Designing a minibinder against A-type ATP synthase subunit F

The target is subunit F of an A-type ATP synthase from an unclassified Candidatus Micrarchaeota organism, or possibly one domain of that subunit.

Target sequence: MSKIAVIGDGETTLGFGLAGVRLCVSCDETNANEKVRELLANDEVGLVIMSQDALKWLSHKVRKQVDASVKPVVITIPGRTARESAGSAQLGRMIKRAIGVDLTKG

The starting binder is a helical protein of 93 residues: EKERRKLKKILKILVQIAYEKIEDSELSAFVIIQFYKVLESGEKLNDKTKEEMKKQMRDFLKQQGFSDEFIEEAFGKFDELFEEMKKIIKALN

The predicted pose of the binder on its target:
């Protein structure tokens, strides 16, 4: 069984860590190209989950490599909106965990 | 690698549908990972693998502190996604 990696901003990688992803890579505009290349070169990795934000930071050349890769397969997940910032979303989930209800239900 | 290309197509479709049906980002990610594990191993999507995925979902959601009501609602959305993916994968063969 190959490894699964996630790459994106810190909030994205935190969520995937809770889902059991063992290789969580945080990146930013300055290092995304290098971090993605390292994942593409890692023979143990079969799936890379990439945030839309991380995709935006990639050069044309690295994006082409991502698009062409079949091992790892790279999939892009939607980024979060400003209204769904990690702070706001995490607070709602923490409250649901603590009391077992969704406070947004009518 | 023809099998990896097919897996890539399936996973791209899965991502689109999962985020549409399952609004919670963390649950969507967990579901995508479960599908990947089954499909990479060469297993078929059938009643056995569906129930194995649901067992993993229940354990995950309980560990995170989600209510039984949330878990049952999540199963409803997952059941729809699973059957749709079965049809899509069959159509790609």
């Amino acid at each position: 069984m190959s490894k699964i990696a996630v790459i994106g901003d810190g909030e994205t990688t935190l969520g995937f860590g809770l889902a059991g992803v063992r290789l969580c890579v945080s990146c930013d505009e300055t290092n995304a190209n290098e971090k993605v290349r390292e994942l593409l070169a890692n023979d143990e990795v079969g799936l890379v989950i990439m945030s839309q934000d991380a995709l935006k930071w990639l050069s044309h050349k690295v994006r082409k490599q991502v698009d062409a890769s079949v091992k790892p397969v790279v999939i892009t997940i939607p980024g979060r909106t400003a209204r769904e910032s990690a702070g706001s979303a995490q607070l709602g989930r923490m409250i649901k965990r603590a009391i077992g209800v969704d406070l947004t239900k009518g | 690698e023809k099998e990896r290309r097919k897996l890539k197509k399936i996973l791209k479709i899965l991502v689109q549908i999962a985020y549409e049906k399952i609004e919670d980002s963390e649950l969507s990610a967990f579901v995508i990972i479960q599908f990947y594990k089954v499909l990479e191993s060469g297993e078929k999507l059938n009643d056995k693998t569906k129930e194995e995925m649901k067992k993993q979902m229940r354990d995950f959601l309980k560990q995170q502190g989600f209510s039984d009501e949330f878990i049952e609602e999540a199963f409803g959305k997952f059941d729809e996604l699973f059957e749709e993916m079965k049809k899509i994968i069959k159509a790609l063969n």

The site centres on hydrophobic strand residues of the target, including I4, L47, I49, V73, I75 and I77. Around them lie its N-terminus, the loop residues G46, V70, K71 and P78, and a helix bearing F16 and A19. The binder covers this surface mainly with its first two helices.

All structures here are computed, as is every verdict on whether binding improves, weakens or holds. Each design adds substitutions to the template, meaning the best design so far.

1. What does R5F/Q64E/G65W/S67H do to the starting binder? Its Q64 hydrogen-bonds to the target's R97, while R5, G65 and S67 only graze the target's V70, R97 and G100, respectively. The predicted effect is neutral, and the template stays. F5 rests against the target's V70, E64 gives up the R97 bonds, and W65 and H67 find no lasting partner. Gains and losses may cancel, or these peripheral contacts may matter little.

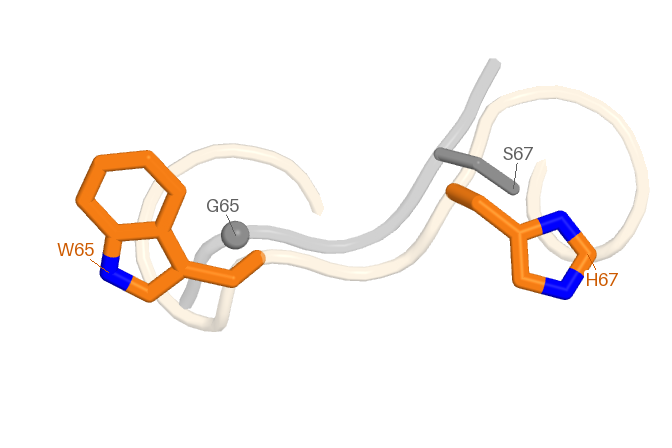
S67H and G65W are shown with the old binder laid onto the new pose, old side chains in gray and new in orange; target residues, blue in these close-ups, are too distant to appear here. Only one of the repeated predictions is pictured each time, with dashes for its possible hydrogen bonds; the text follows the consensus of the predictions, so the two can differ.

2. How does R4L/R5W/K37F/S41Y fare? The binder's R4 hydrogen-bonds to the backbone of the target's G46 and V70 and lies against V70 and K71. R5 brushes the target's V70, K37 meets its M1 and I4, and S41 is free. The predicted effect is strongly negative, so the design is dropped. No reliable complex emerges. Leucine cannot make arginine's side-chain hydrogen bonds, but any of these substitutions could be responsible.

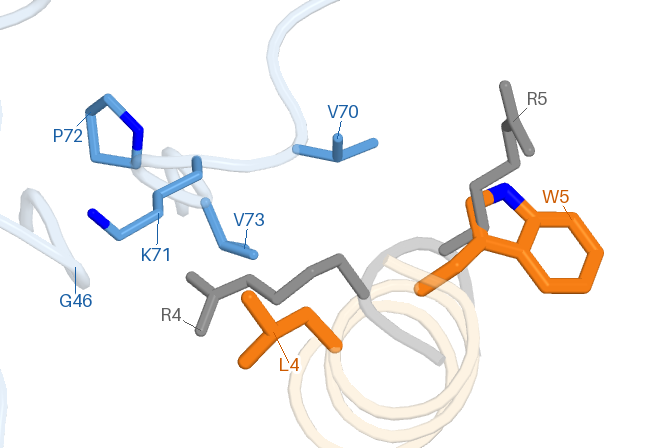
R4L and R5W are laid onto the earlier pose, near the target's G46, V70, K71 and V73.

3. What follows from Y19D/Y36M/E40T/F66E? In the binder, Y19 lies on the target's I77 and P78, and Y36 sits among its I4, G46 and L47, hydrogen-bonding to S2 and the G46 backbone. E40 also bonds to the target's S2, and F66 skims its R97. This design is rejected, with a large negative predicted effect. Its placement is too uncertain to read contacts from. Removing several aromatic rings while shortening residue 40 plausibly strips away too much of the interface.

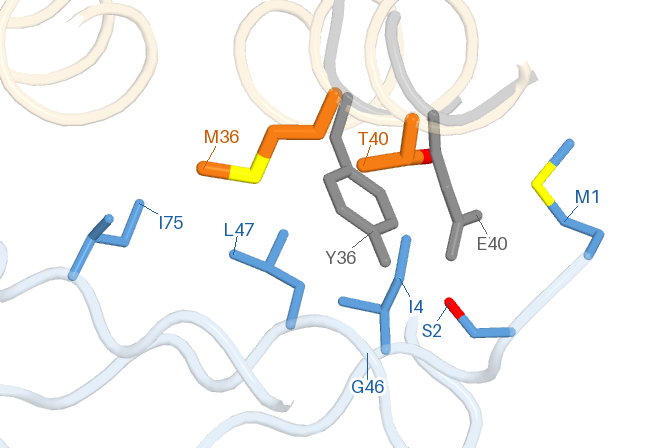
Y36M and E40T are laid onto the earlier pose, beside the target's S2, I4, G46 and L47.

4. What about Q63K, at a position in the binder's third helix that has no regular contact with the target? Predicted binding is essentially unchanged, as is the template. The lysine finds no partner either, which probably explains why the added charge is tolerated. Elsewhere, the binder's F70 reaches the target's G100 and its K37 leaves the target's M1.

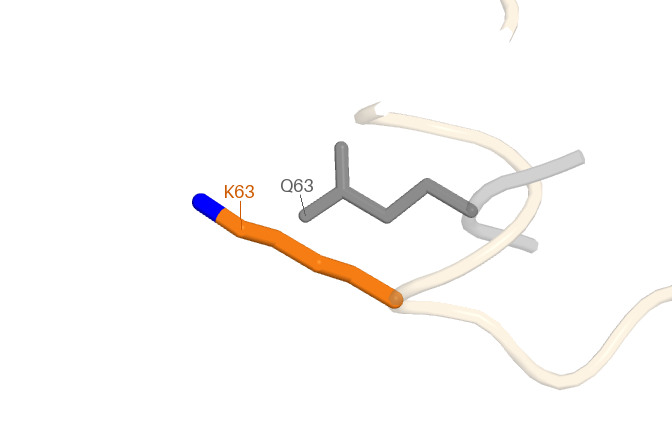
Q63K is shown with no target residue close enough to draw.

5. What happens with R4W alone, replacing the arginine that bonds to the backbone of the target's G46 and V70? The predicted effect is positive, and this design becomes the template. W4 lies against the target's G46, K71 and V73. The binder shifts, bringing its S25 onto the target's P78 and its E40 onto M1, while Y36 loses its hydrogen bonds. A broad ring covering backbone, a valine and the aliphatic part of a lysine seems worth more here than exposed polar bonds that compete with water.

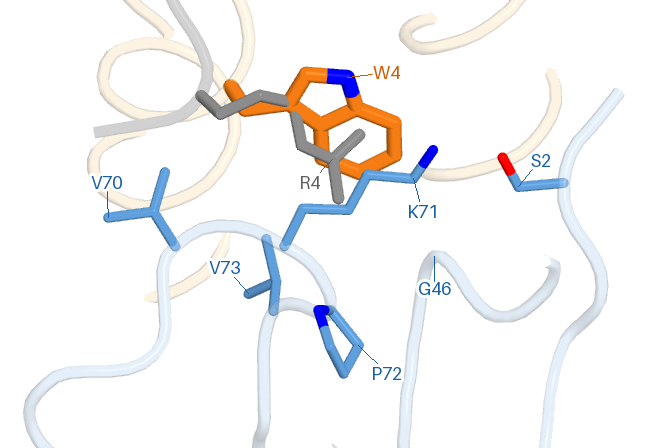
R4W is shown with the target's G46, V70, K71 and V73.

6. How does the new template respond to S25P, where the serine touches the target's P78? The predicted effect is neutral, so serine stays. P25 keeps the same contact. Proline is often comfortable at the start of a helix, which is probably why it fits at the head of the binder's second helix.

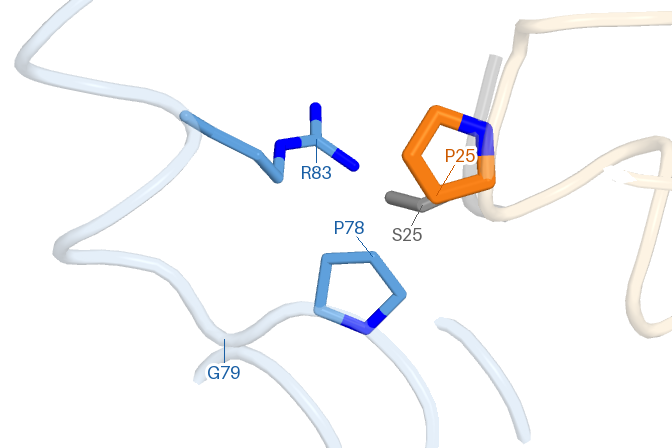
S25P is shown near the target's P78, G79 and R83.

7. What comes of E23D/E26D/E40Y/F66W? Of these binder residues, only E40 now engages the target, touching M1 and hydrogen-bonding to both the side chain and backbone of S2. The effect on predicted binding is negative, and the design is set aside. Y40 keeps a bond to the S2 backbone but loses the side-chain bond and M1. D26 gains a salt bridge to the target's R80, while S25 leaves its P78 as the binder moves. The weaker hold on the target's N-terminus is a plausible cause, though it is not tested separately.

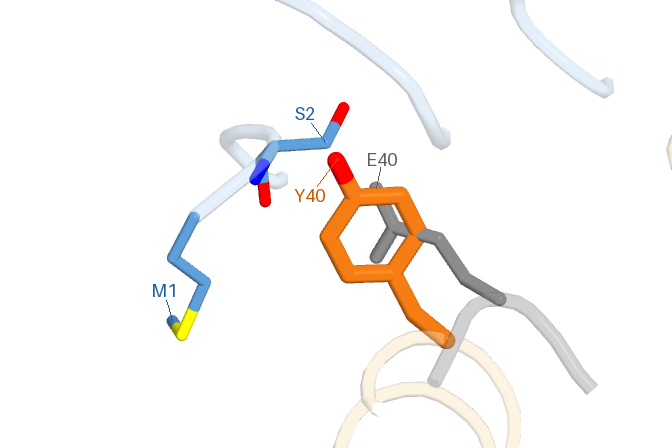
E40Y is shown with the target's M1 and S2.

8. Where does L11W/Y19E/E23I/E73R lead? The binder's L11 rests on the target's V73, and Y19 covers its I77 and P78 while bonding to the T76 backbone. The binder's E23 and E73 make no lasting contact. The predicted effect is sharply negative, and the template is kept. The complex cannot be modelled with confidence. Tryptophan might crowd the strand, or glutamate might poorly replace the tyrosine, and this design cannot tell those explanations apart.

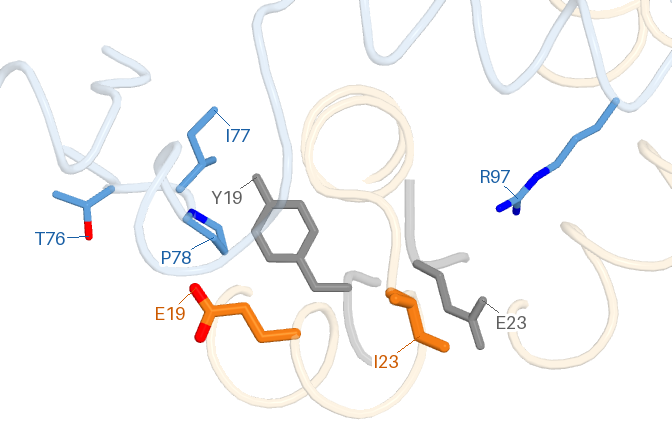
Y19E and E23I are shown with the target's T76, I77, P78 and R97.

9. What does I22E do in the loop after the binder's first helix, where the isoleucine is not engaged with the target? The prediction hardly moves, and I22 is retained. Although the binder repositions, E22 also stays clear of the target, which likely makes the charge easy to accept.

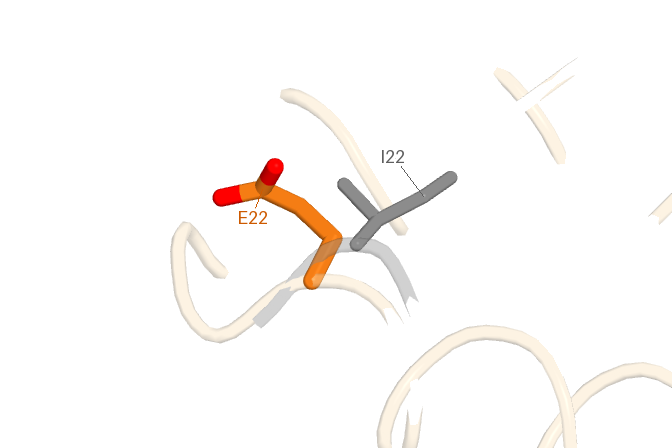
I22E is shown with the old binder laid onto the new pose and no target residue in range.

10. How do the paired substitutions L11N/V15I behave? These binder residues lie one helical turn apart, on the target's V73 and I75, respectively. Their predicted effect is strongly negative, and neither is kept. No dependable binding arrangement is found. Asparagine would put a polar amide against a hydrophobic strand, making it the likelier culprit, although the extra bulk of isoleucine may contribute.

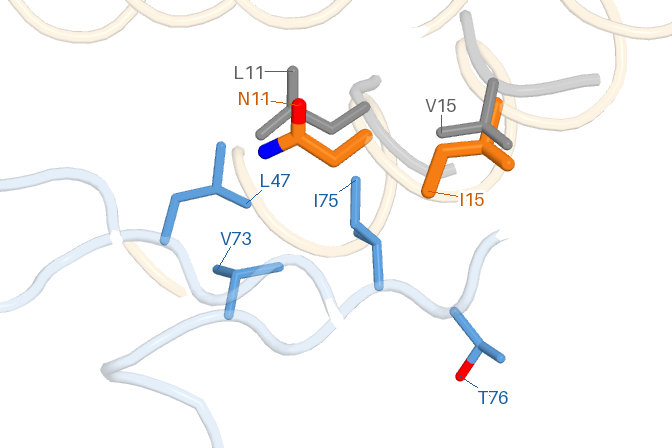
L11N and V15I are shown with the target's L47, V73, I75 and T76.

11. What is the result of I22F/S25P/E26H/Y36F? The binder's I22 and E26 have no regular partners, S25 touches the target's P78, and Y36 sits against its I4, G46 and L47. Together they have a positive predicted effect, and all pass into the template. In a shifted pose, F36 keeps the tyrosine's neighbours, H26 meets the target's F16, P25 only skims its I77 and P78, and F22 remains free. The hydroxyl of Y36 had already lost its bonds, so removing it may suit this hydrophobic spot, and the histidine ring adds packing. Neither is isolated, and S25P alone was neutral.

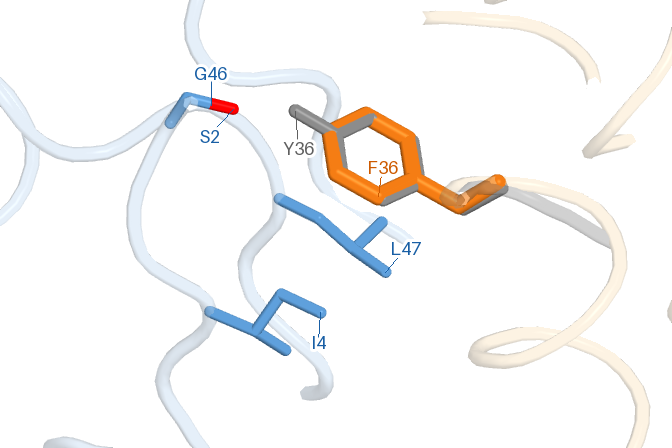
Y36F is shown with the target's S2, I4, G46 and L47, the old binder laid onto the new pose.

12. How does I32M/F36I affect the binder's second helix, where I32 contacts the target's I75 and F36 its I4, G46 and L47? The predicted effect is negative and large, leaving the template as it is. M32 reaches the target's F16 and I77 instead, and I36 loses G46. The binder moves and makes new contacts elsewhere, but its W4 comes away from the target's G46, K71 and V73. Reshaping this hydrophobic face apparently unseats the tryptophan, even though both replacements are nonpolar.

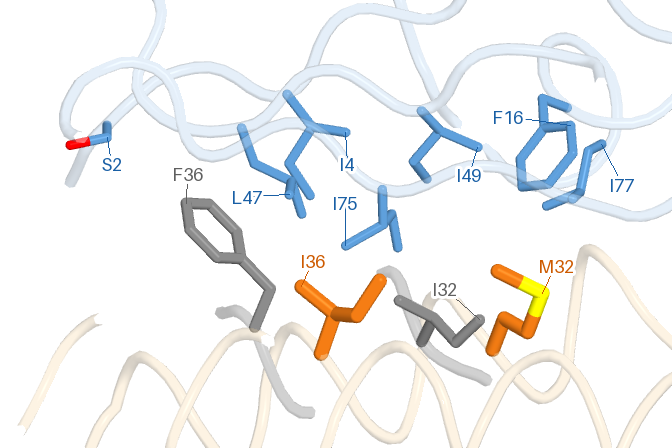
F36I and I32M are shown with the target's I4, F16, L47, I49, I75 and I77.

13. What does L11Y do on its own, at the leucine that rests on the target's V73? It has a strongly negative predicted effect and is discarded. Y11 contacts the target's L47 and I75 instead, and the binder is displaced. Despite some new contacts, its R5 leaves the target's V70, K8 loses its bond to the S69 backbone, and H26 leaves F16. Tyrosine is probably too bulky here. Together with the tryptophan and asparagine designs, this suggests a need for a medium-sized nonpolar side chain.

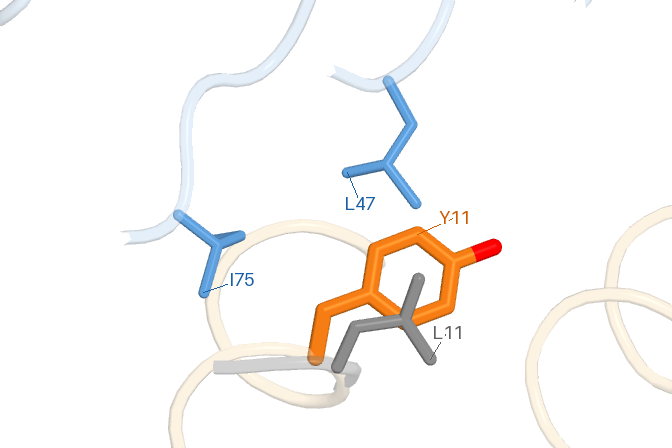
L11Y is shown with the target's L47 and I75, the old binder laid onto the new pose.

14. And E1A/K8Y/Y19T/F30Y? The binder's K8 bonds to the backbone of the target's D67 and S69 and touches V73. E1 grazes the target's V70, Y19 lies on its P78, and F30 on its A19. In the prediction the effect is heavily negative, so none is adopted. Y8 keeps V73 but loses the hydrogen bonds, A1 and T19 are out of contact, and Y30 hardly reaches A19. Losing the lysine's amino group, well suited to backbone carbonyls, may matter, but the other losses confound it.

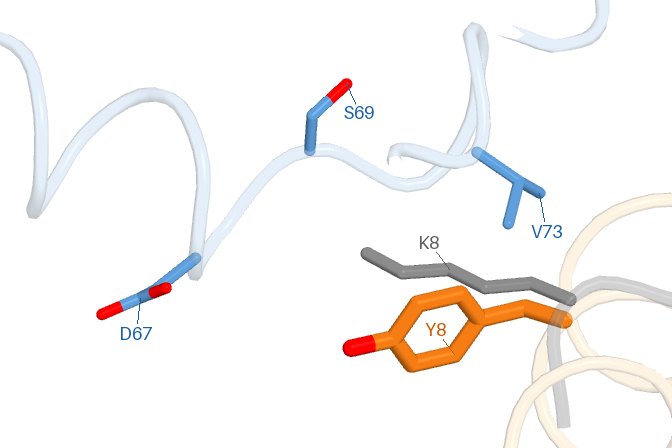
K8Y is shown with the target's D67, S69 and V73, the old binder laid onto the new pose.

15. What changes with K9Y/L92Y, at positions in the binder's first and last helices that do not engage the target? The predicted effect is neutral, and the template carries on. Neither tyrosine finds a partner, although an adjusted pose brings the binder's K8 against the target's S69 and its E40 against M1. Aromatic surface seems to offer little where it cannot reach the target.

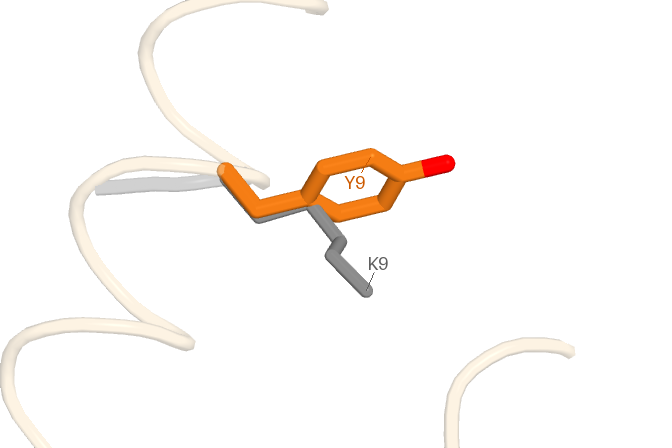
K9Y is shown with the old binder laid onto the new pose and no target residue nearby.

16. How does Y19E/A29G turn out, given that the binder's Y19 lies on the target's P78 and its A29 on F16? The predicted effect is positive, making this the template. Both new residues touch the target only lightly, E19 near T76, I77 and P78, and G29 near F16, I49 and I77. As the binder resettles, its D24 forms a salt bridge with the target's R80, and P25 also meets R80. Trimming these side chains may allow a better fit, though their own contacts do not explain the gain. Y19E also appeared in design 8, which shifts suspicion there toward its companions, especially L11W.

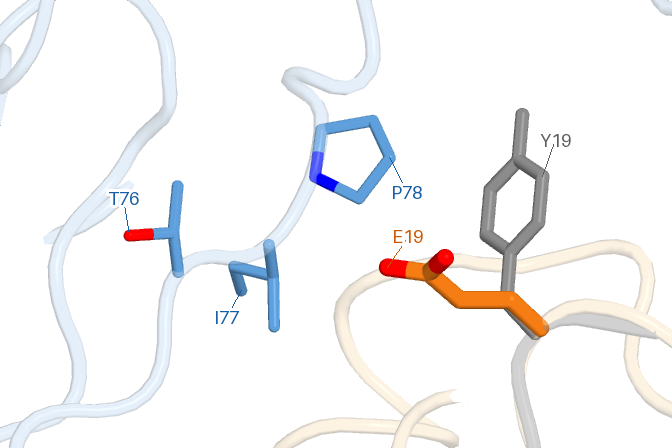
Y19E is shown with the target's T76, I77 and P78, the old binder laid onto the new pose.

17. What does W4I/E40Y bring? The binder's W4 covers the target's G46, K71 and V73, and E40 touches M1 and hydrogen-bonds to S2. A large negative effect is predicted, and the design goes no further. It yields no trustworthy complex. Isoleucine lacks tryptophan's broad face, and E40Y was also part of an earlier setback, so both neighbouring anchors may be weakened at once.

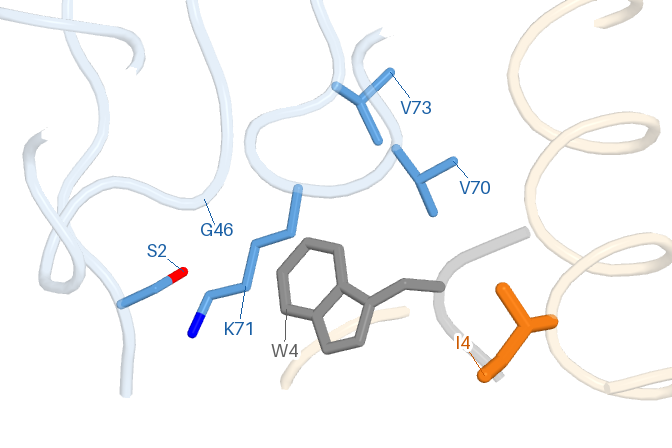
W4I is laid onto the earlier pose, near the target's G46, V70, K71 and V73.

18. What is the effect of L7I/K21V, at positions in the binder's first helix with no lasting target contact? Predicted binding stays level, and the template stands. I7 just brushes the target's V73, V21 remains free, and the binder's I32 picks up the target's L47. These changes are probably too marginal to matter.

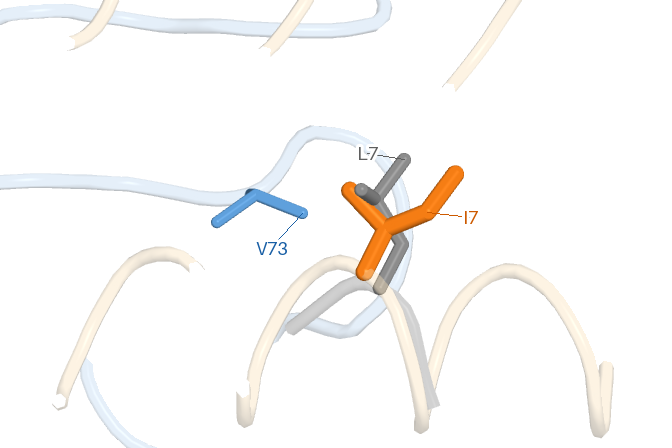
L7I is shown with the target's V73.

The best design overall is design 16, which carries R4W/Y19E/I22F/S25P/E26H/A29G/Y36F. Its predicted binding is far better than that of the starting binder, and its interface is modelled with confidence.

Final sequence: EKEWRKLKKILKILVQIAEEKFEDPHLSGFVIIQFFKVLESGEKLNDKTKEEMKKQMRDFLKQQGFSDEFIEEAFGKFDELFEEMKKIIKALN

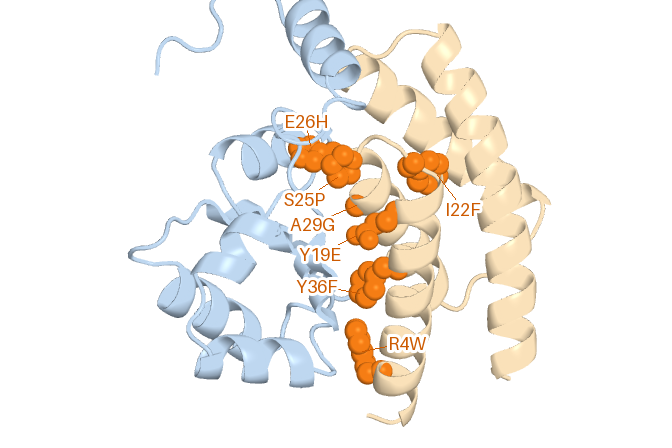
The final complex is shown with the target in pale blue, the binder in pale orange and the side chains that differ from the start as orange spheres.

The predictions favor a closely fitted hydrophobic face against this target's strands. Tryptophan at binder position 4, covering the target's G46, K71 and V73, is the one improvement traced to a single substitution. The binder's L11 and V15 continue along the target's V73 and I75. From the second helix, I32 and I33 meet the target's I49, and F36 supplies a flat ring against its I4, G46 and L47.

Around that core, the favored design has polar side chains with specific partners. The binder's K8 bonds to the backbone of the target's D67 and S69, its E40 holds S2, and its D24, H26 and Q64 gather around R80. Glutamate at binder position 19 and glycine at 29 are favored as a pair. Most of these preferences rest on combined substitutions or modelled contacts alone.

The predictions argue most directly against a bulky ring at binder position 11. More tentatively, they disfavor a polar residue there, an aliphatic one at 4, loss of the ring at 36, and tyrosine in place of K8 or E40. Substitutions confined to positions out of the target's reach make little predicted difference.